# Side-chain swaps in a nanobody against a glutaredoxin family protein

Our target was a member of the glutaredoxin family, a group of small proteins known for thiol redox chemistry. The site spanned several strands, their neighbouring loops and a helical stretch.

Here is the target: MGHIIFYTQPNCSLCDDAKLQISFAQEDINIKVTEVNIQQDDVLNELYCLSVPVLIDKDTGETIQEGNIDFVTIINFFESKYE

And here is the starting nanobody, our binder: DVQLVESGGGLVQPGGSLRLSCAASGFLDFLLQMGWFRQAPGKEREFIGAIDLFNGRTFYAVSVKGRFTISRDNSKNTLYLQMNSLRPEDTAVYYCAASPSYGTEERNYNYWGQGTLVTVSS

Predicted structure:
Amino acid sequence: MGHIIFYTQPNCSLCDDAKLQISFAQEDINIKVTEVNIQQDDVLNELYCLSVPVLIDKDTGETIQEGNIDFVTIINFFESKYE
Amino acid sequence: DVQLVESGGGLVQPGGSLRLSCAASGFLDFLLQMGWFRQAPGKEREFIGAIDLFNGRTFYAVSVKGRFTISRDNSKNTLYLQMNSLRPEDTAVYYCAASPSYGTEERNYNYWGQGTLVTVSS
Repeated sequence: MGHIIFYTQPNCSLCDDAKLQISFAQEDINIKVTEVNIQQDDVLNELYCLSVPVLIDKDTGETIQEGNIDFVTIINFFESKYE
Repeated sequence: DVQLVESGGGLVQPGGSLRLSCAASGFLDFLLQMGWFRQAPGKEREFIGAIDLFNGRTFYAVSVKGRFTISRDNSKNTLYLQMNSLRPEDTAVYYCAASPSYGTEERNYNYWGQGTLVTVSS
């Protein structure tokens, strides 16, 4: 089972799109999502305010995708790990 | 916000043991690792070891491997550093640190405690 950290912020249309794409991936593979509002932590806001939405694989720390998120990329990332 | 508070420092004789604690609070679910650093007077801060918060694997600097052990409790909000066979060279301020990324260098850690002093002296 995979685990995504999803860095997001309010009033972000790309983040809203990303949330939908993540839900599409969850229909196909078993992944847990930890959604993190970067505006609630000054360190996270400095790290990610110009990058959100950002998807991180919690297991490896690798960036899965950022900016324009699509569910196919998410699925392919985790299927290559768990074959 | 993440906050880290170290405790357990003190004076100990060479060959002795001491256990440090780091209490973590705030929203912690995005953190990938926690670790320990130390800074002796007049020296740069030195990496001691870290634990991967996802799989529990630990990593240690060569200078402390076999003598120091990192662990955490079942709640995963407290990190421990067990220090055995202490030497005068282990005298330092010990810092707990945490990061949303992996690494062994000071710049890889974004959250820091205030430190706790350990003095190893006869």

Every structure and outcome here was predicted by computer, and none was tested experimentally.

At the start, the binder's CDR1 loop set Phe30 against target Ile5, Tyr7, Val36 and Leu44. All three CDR loops met the target loop running from Lys58 to Gly61, and CDR3 also reached target Asp41 and Val43. Each trial altered the current lead, meaning the best binder so far, and was compared with it.

## Trial 1: Leu32 to Ile

The Leu32 to Ile mutant was predicted to bind less avidly than the starting design. In CDR1, Leu32 had rested against target Lys58; with isoleucine, the binder could not be placed reliably. Branching closer to the backbone may have disturbed the fit.

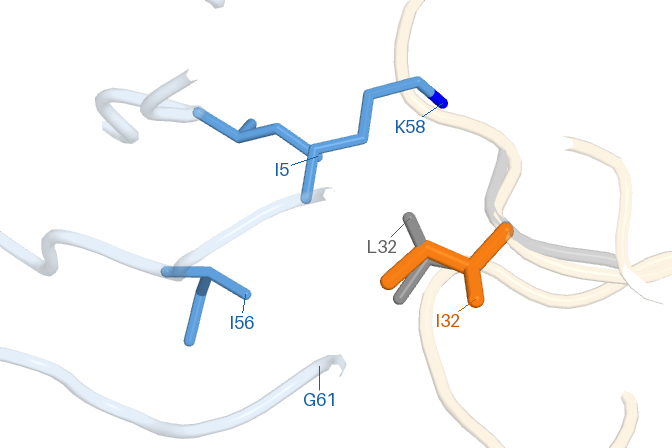
Leu32 to Ile, with the old side chain gray, the new one orange, and target Ile5, Ile56, Lys58 and Gly61 blue. Here and below, any dashes link polar atoms that lie close in one sampled model; some don't hold up in repeat predictions, and the text doesn't count them.

## Trial 2: Asn110 to Thr and Tyr111 to Phe

Asn110 to Thr with Tyr111 to Phe came out as a probable impairment. Both original CDR3 residues had touched target Val43, and Tyr111 had hydrogen-bonded to target Asp41. The variant's position was uncertain. Losing the tyrosine hydroxyl was a plausible cause, though the swaps were not separated.

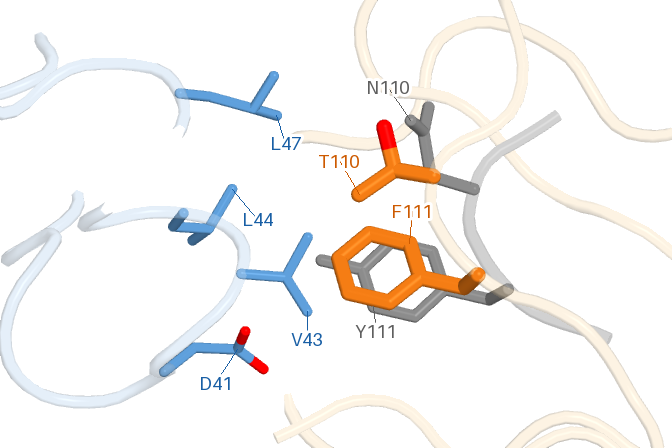
Asn110 to Thr and Tyr111 to Phe, beside target Asp41, Val43, Leu44 and Leu47.

## Trial 3: Tyr111 to Lys

The takeaway for Tyr111 to Lys was that predicted binding deteriorated. Lysine could in principle pair with target Asp41, but no dependable complex emerged. Charge apparently could not replace a ring lying against target Asp41 and Val43, and the starting design stayed ahead.

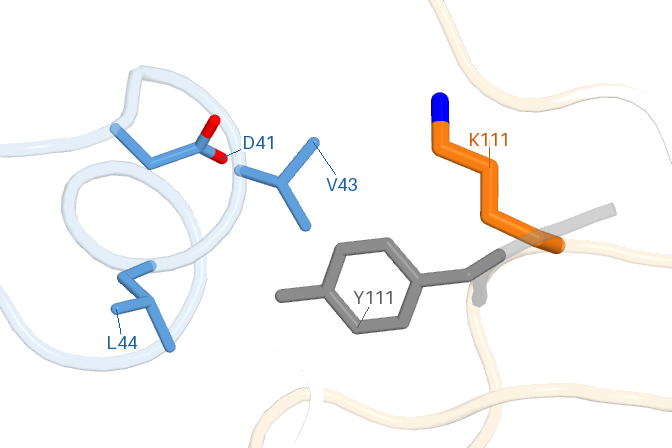
Tyr111 to Lys, beside target Asp41, Val43 and Leu44.

## Trial 4: Phe54 to Tyr and Pro100 to Val

For Phe54 to Tyr with Pro100 to Val, the computed change in binding was a large increase. In CDR2, Tyr54 kept phenylalanine's contacts with target Lys58 and Asp59, reached target His3, and hydrogen-bonded to the backbone of target Met1. In CDR3, Val100 only grazed the target, as proline had.

Elsewhere, binder Leu31 gained a backbone hydrogen bond to target Lys58, and binder Tyr102 settled against target Asp59. The new hydroxyl offered a tempting explanation, but removing proline might also have relaxed CDR3. Both swaps were carried forward.

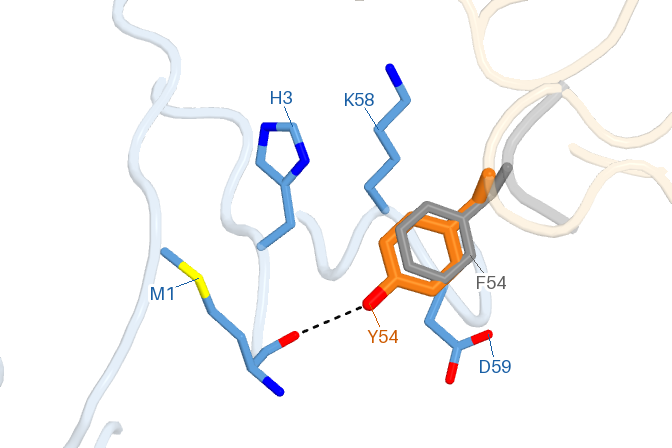
Phe54 to Tyr, among target Met1, His3, Lys58 and Asp59.

## Trial 5: Tyr102 to His

The Tyr102 to His mutant was expected to bind more avidly than the current lead. This CDR3 tyrosine had hydrogen-bonded to the backbone of target Lys58 and lain along target Asp59, Thr60 and Gly61. Histidine kept only the Thr60 contact, so the contacts did not explain the gain. His102 joined the current lead.

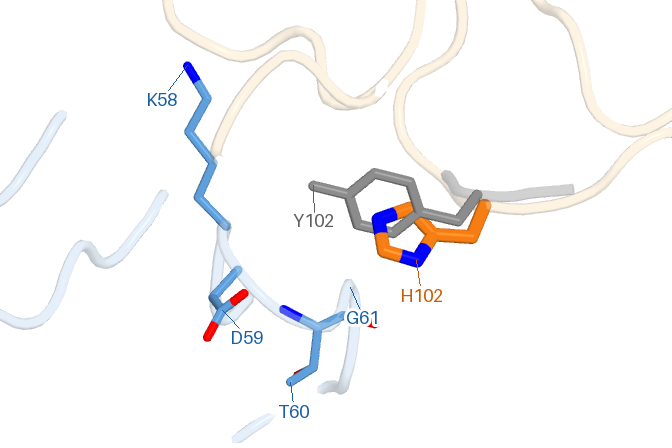
Tyr102 to His, along target Lys58 to Gly61.

## Trial 6: Leu32 to Ile and Tyr111 to Trp

Leu32 to Ile with Tyr111 to Trp meant a large predicted impairment. Ile32 still touched target Lys58, while Trp111 kept tyrosine's contacts and added target Leu44. Binder Val2 gained a backbone hydrogen bond to target Asp41, but Tyr54 lost its bond to target Met1, perhaps because the binder had shifted. Isoleucine had already fared poorly alone, so tryptophan was not necessarily responsible.

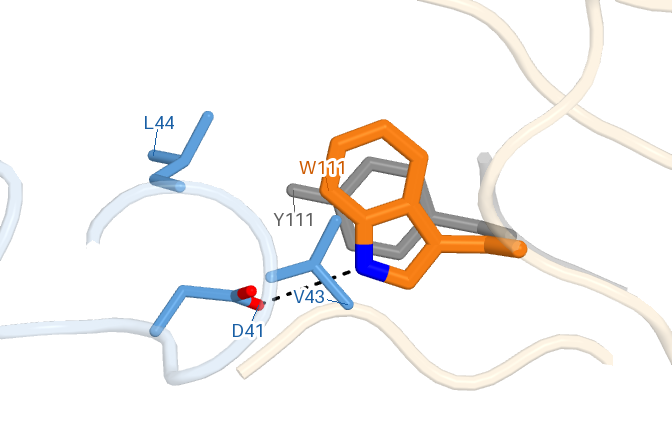
Tyr111 to Trp, beside target Asp41, Val43 and Leu44.

## Trial 7: Leu32 to Trp and Tyr54 to His

The message from Leu32 to Trp with Tyr54 to His was that modelled binding deteriorated sharply. Both original residues had leaned on target Lys58, and the variant had no convincing placement. Tryptophan may have crowded that loop, or histidine may have fallen short of target Met1.

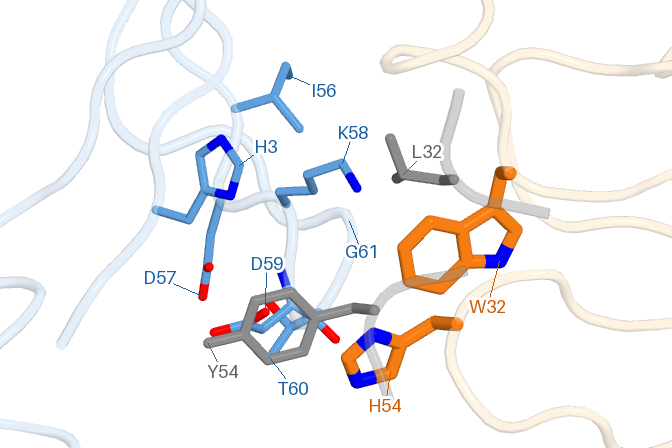
Leu32 to Trp and Tyr54 to His, near target His3 and Ile56 to Gly61.

## Trial 8: Phe30 to Leu and Tyr54 to Arg

For Phe30 to Leu with Tyr54 to Arg, the predicted change in binding was a steep decrease. The swaps removed the rings facing the target's hydrophobic patch and its Lys58 loop, leaving the complex poorly defined. Either loss could have mattered.

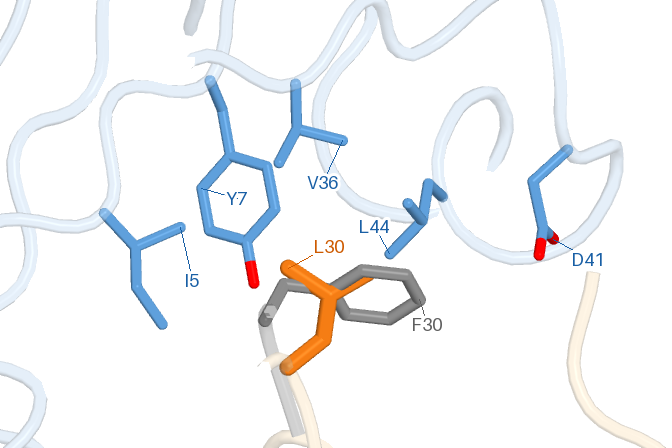
Phe30 to Leu, among target Ile5, Tyr7, Val36, Asp41 and Leu44.

## Trial 9: Asn110 to Arg

The Asn110 to Arg mutant was predicted to bind less avidly than the current lead. Asparagine had only brushed target Val43 and Leu47. Arginine pressed against Val43 and formed a salt bridge with target Glu46, but binder Leu31 lost its backbone bond to target Lys58. The new charge pair may not have repaid that loss.

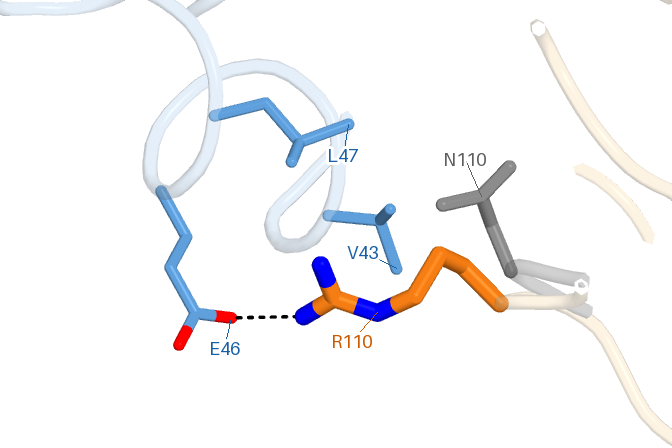
Asn110 to Arg, beside target Val43, Glu46 and Leu47.

## Trial 10: Phe30 to Tyr

Phe30 to Tyr was a probable wash in predicted binding. The ring still met target Ile5, Tyr7, Val36 and Leu44, and tyrosine added a hydrogen bond to target Asp41. That bond perhaps only offset the cost of taking a hydroxyl out of water. The current lead kept Phe30.

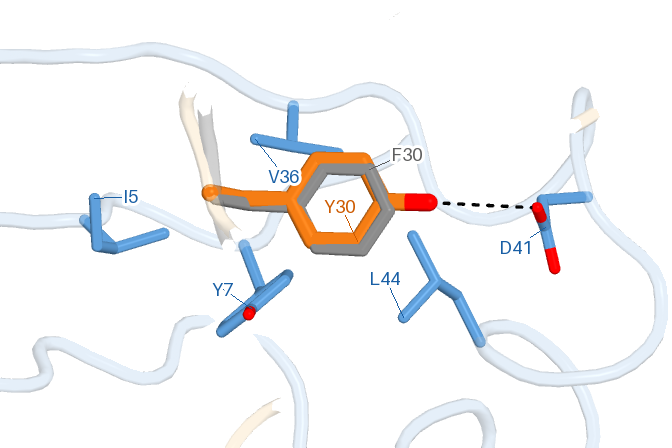
Phe30 to Tyr, among target Ile5, Tyr7, Val36, Asp41 and Leu44.

## Trial 11: Asp29 to His

The takeaway for Asp29 to His was that computed binding deteriorated greatly. In the current lead, this CDR1 aspartate formed salt bridges with target Lys32 and Lys58 and a hydrogen bond with target Thr34. Histidine retained only the position's backbone bond to Lys58, and neighbouring Leu31 lost its own. A negative charge seemed to suit those lysines.

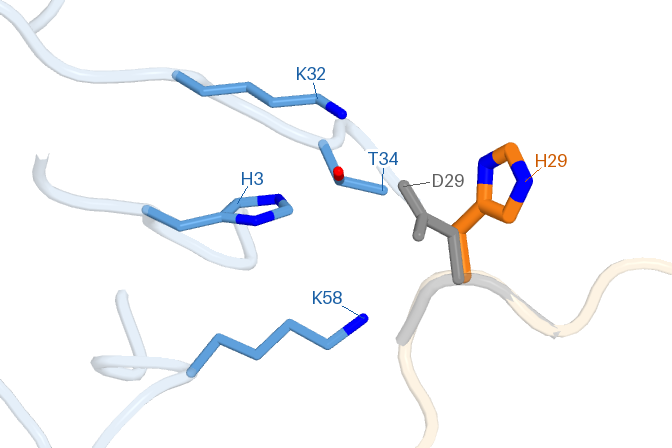
Asp29 to His, near target His3, Lys32, Thr34 and Lys58.

## Trial 12: Phe30 to Leu

For Phe30 to Leu alone, the expected change in binding was a large decrease. No trustworthy arrangement remained, even with Tyr54 intact. Leucine is hydrophobic too, so the patch around target Tyr7 and Val36 probably needed the breadth of an aromatic ring.

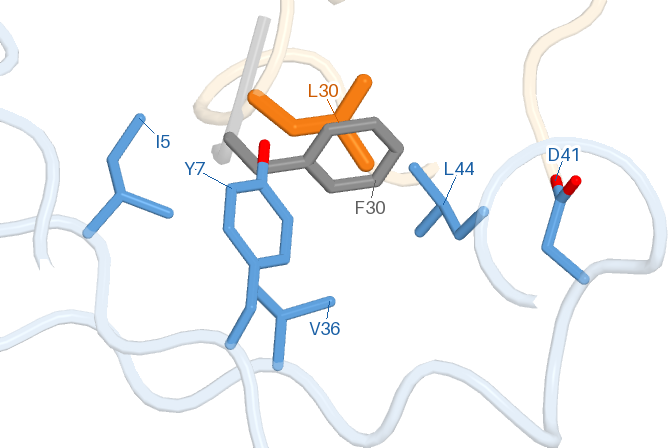
Phe30 to Leu, with target Ile5, Tyr7, Val36, Asp41 and Leu44.

## Trial 13: Phe30 to Glu and His102 to Phe

The mutant combining Phe30 to Glu and His102 to Phe was predicted to bind far less avidly than the current lead. Its placement was unresolved. Putting a charge into the hydrophobic patch, near target Asp41, was probably costly, although the swap beside target Thr60 could have contributed.

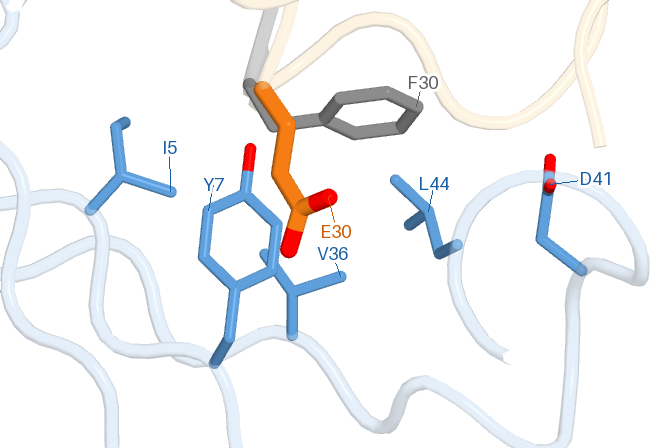
Phe30 to Glu, overlaid on the earlier design's pose, with target Ile5, Tyr7, Val36, Asp41 and Leu44.

## Trial 14: Tyr54 to Lys and His102 to Thr

Tyr54 to Lys with His102 to Thr brought a severe predicted impairment. Lys54 made a salt bridge with target Asp59 but gave up target Met1 and Lys58, while Thr102 scarcely reached target Thr60. Binder Phe27 also lost contact with target Thr34, and Leu31 lost its backbone bond. The salt bridge apparently could not offset this wider loosening.

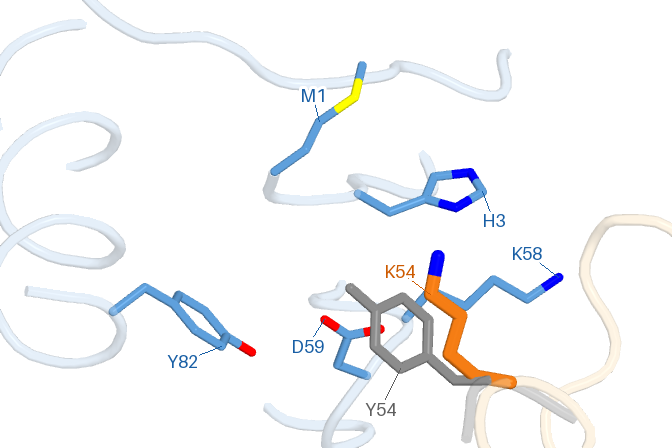
Tyr54 to Lys, among target Met1, His3, Lys58, Asp59 and Tyr82.

## Trial 15: Leu31 to Tyr and Tyr54 to His

The upshot of Leu31 to Tyr with Tyr54 to His was that predicted binding deteriorated badly. The original residues had hydrogen-bonded to target Lys58 and Met1, respectively, and the variant found no clear seat. Histidine at 54 was again a suspect, though it never appeared alone.

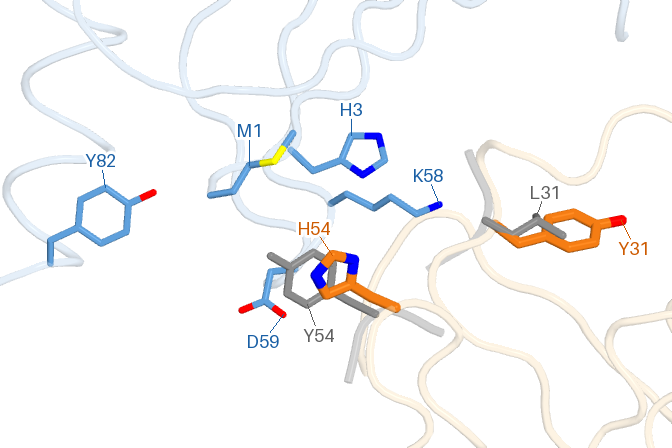
Leu31 to Tyr and Tyr54 to His, near target Met1, His3, Lys58, Asp59 and Tyr82.

## Trial 16: His102 to Lys and Thr104 to Glu

For His102 to Lys with Thr104 to Glu, the computed change in binding was an increase. Lys102 kept the contact with target Thr60, added target Gly61 and hydrogen-bonded to the backbone of target Asp59. A flexible chain ending in an amine plausibly suited that loop. Position 104, also in CDR3, made no lasting contact before or after, though an indirect effect remained possible. Both swaps were carried forward.

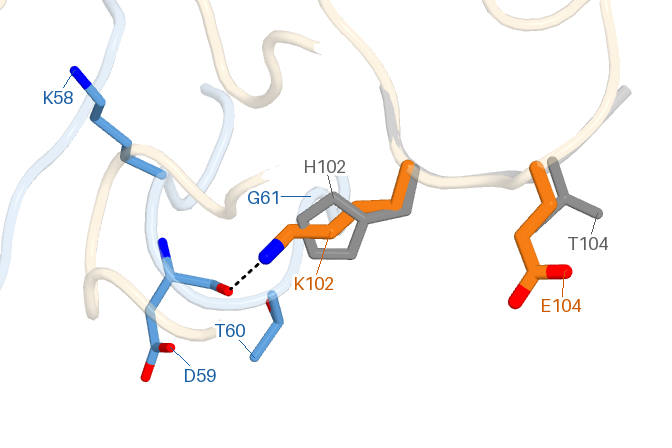
His102 to Lys and Thr104 to Glu, with target Lys58 to Gly61.

## Trial 17: Lys102 to Tyr and Asn110 to Trp

The mutant carrying Lys102 to Tyr and Asn110 to Trp was expected to bind far less avidly than the current lead. Tyr102 bonded to the target backbone at Lys58 instead of Asp59, and Trp110 extended beyond target Val43 to Leu47. Binder Asp1 gained a hydrogen bond to the backbone of target Asp42, bringing like charges together, while Leu31 lost its bond to target Lys58. The added bulk may have displaced the binder.

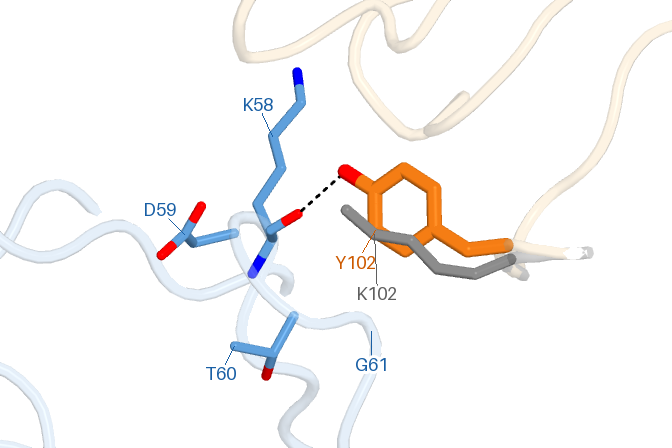
Lys102 to Tyr, along target Lys58 to Gly61.

## Trial 18: Leu32 to Glu and Tyr54 to Lys

Leu32 to Glu with Tyr54 to Lys amounted to a large predicted impairment. The charges looked complementary to target Lys58 and Asp59, yet no credible complex resulted. That loop may have depended more on the snug contact that leucine and tyrosine supplied.

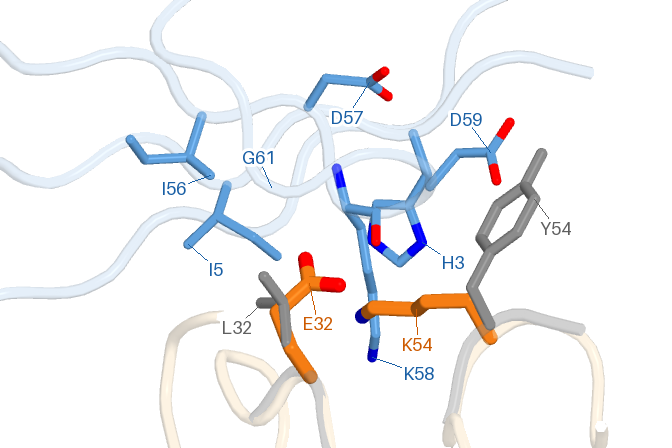
Leu32 to Glu and Tyr54 to Lys, overlaid on the earlier design's pose, near target His3, Ile5, Lys58 and Asp59.

## Trial 19: Leu32 to Asn and Lys102 to Tyr

The takeaway for Leu32 to Asn with Lys102 to Tyr was that modelled binding deteriorated steeply. Leucine had rested on target Lys58 and lysine had bonded to target Asp59; without them, the binder's orientation was in doubt. Either swap might have loosened the hold on that loop.

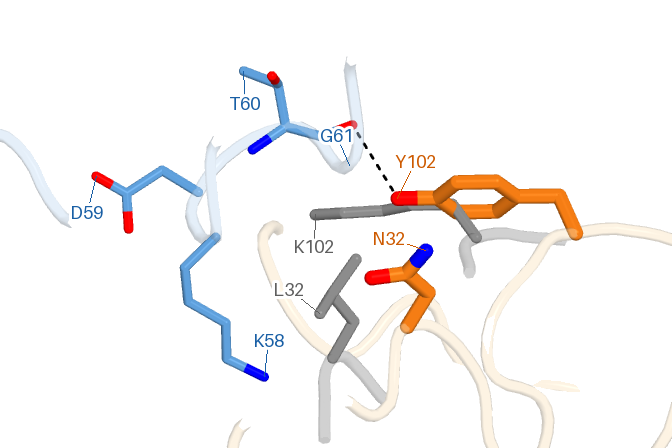
Leu32 to Asn and Lys102 to Tyr, beside target Lys58 to Gly61.

## What this target wants from a binder

The best design came from trial 16 and was predicted to bind far better than the start. Relative to that start, it carried Phe54 to Tyr, Pro100 to Val, Tyr102 to Lys and Thr104 to Glu.

Here is its sequence: DVQLVESGGGLVQPGGSLRLSCAASGFLDFLLQMGWFRQAPGKEREFIGAIDLYNGRTFYAVSVKGRFTISRDNSKNTLYLQMNSLRPEDTAVYYCAASVSKGEEERNYNYWGQGTLVTVSS

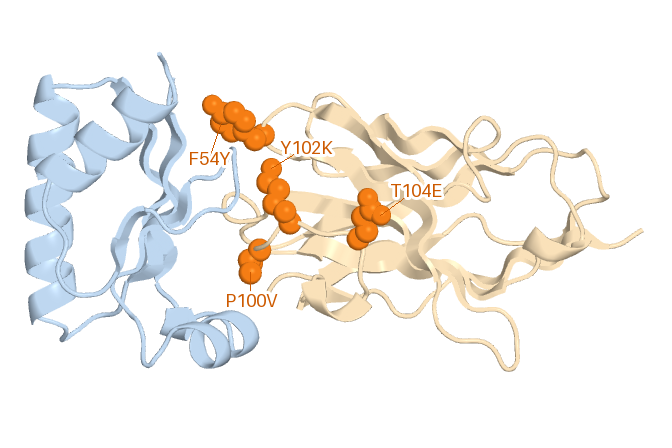
The whole final complex, with the target pale blue, the binder pale orange, and side chains that differ from the start as orange spheres.

The predictions favored an aromatic ring at binder position 30, either phenylalanine or tyrosine, on the target's hydrophobic patch. Around target Lys58, they favored Asp29, Leu32 and an undisturbed backbone bond from Leu31. They preferred Tyr54, reaching the target's amino terminus, and Lys102 along its loop, although each arrived with a partner swap. Beside target Asp41 and Val43, they favored Tyr111 and a modest Asn110.

They argued against removing the rings at 30, 54 or 111, replacing Asp29 or Leu32, and adding bulk at 110. Extra contacts were an unreliable guide: even variants with a new salt bridge fell behind when existing contacts around target Lys58 were lost.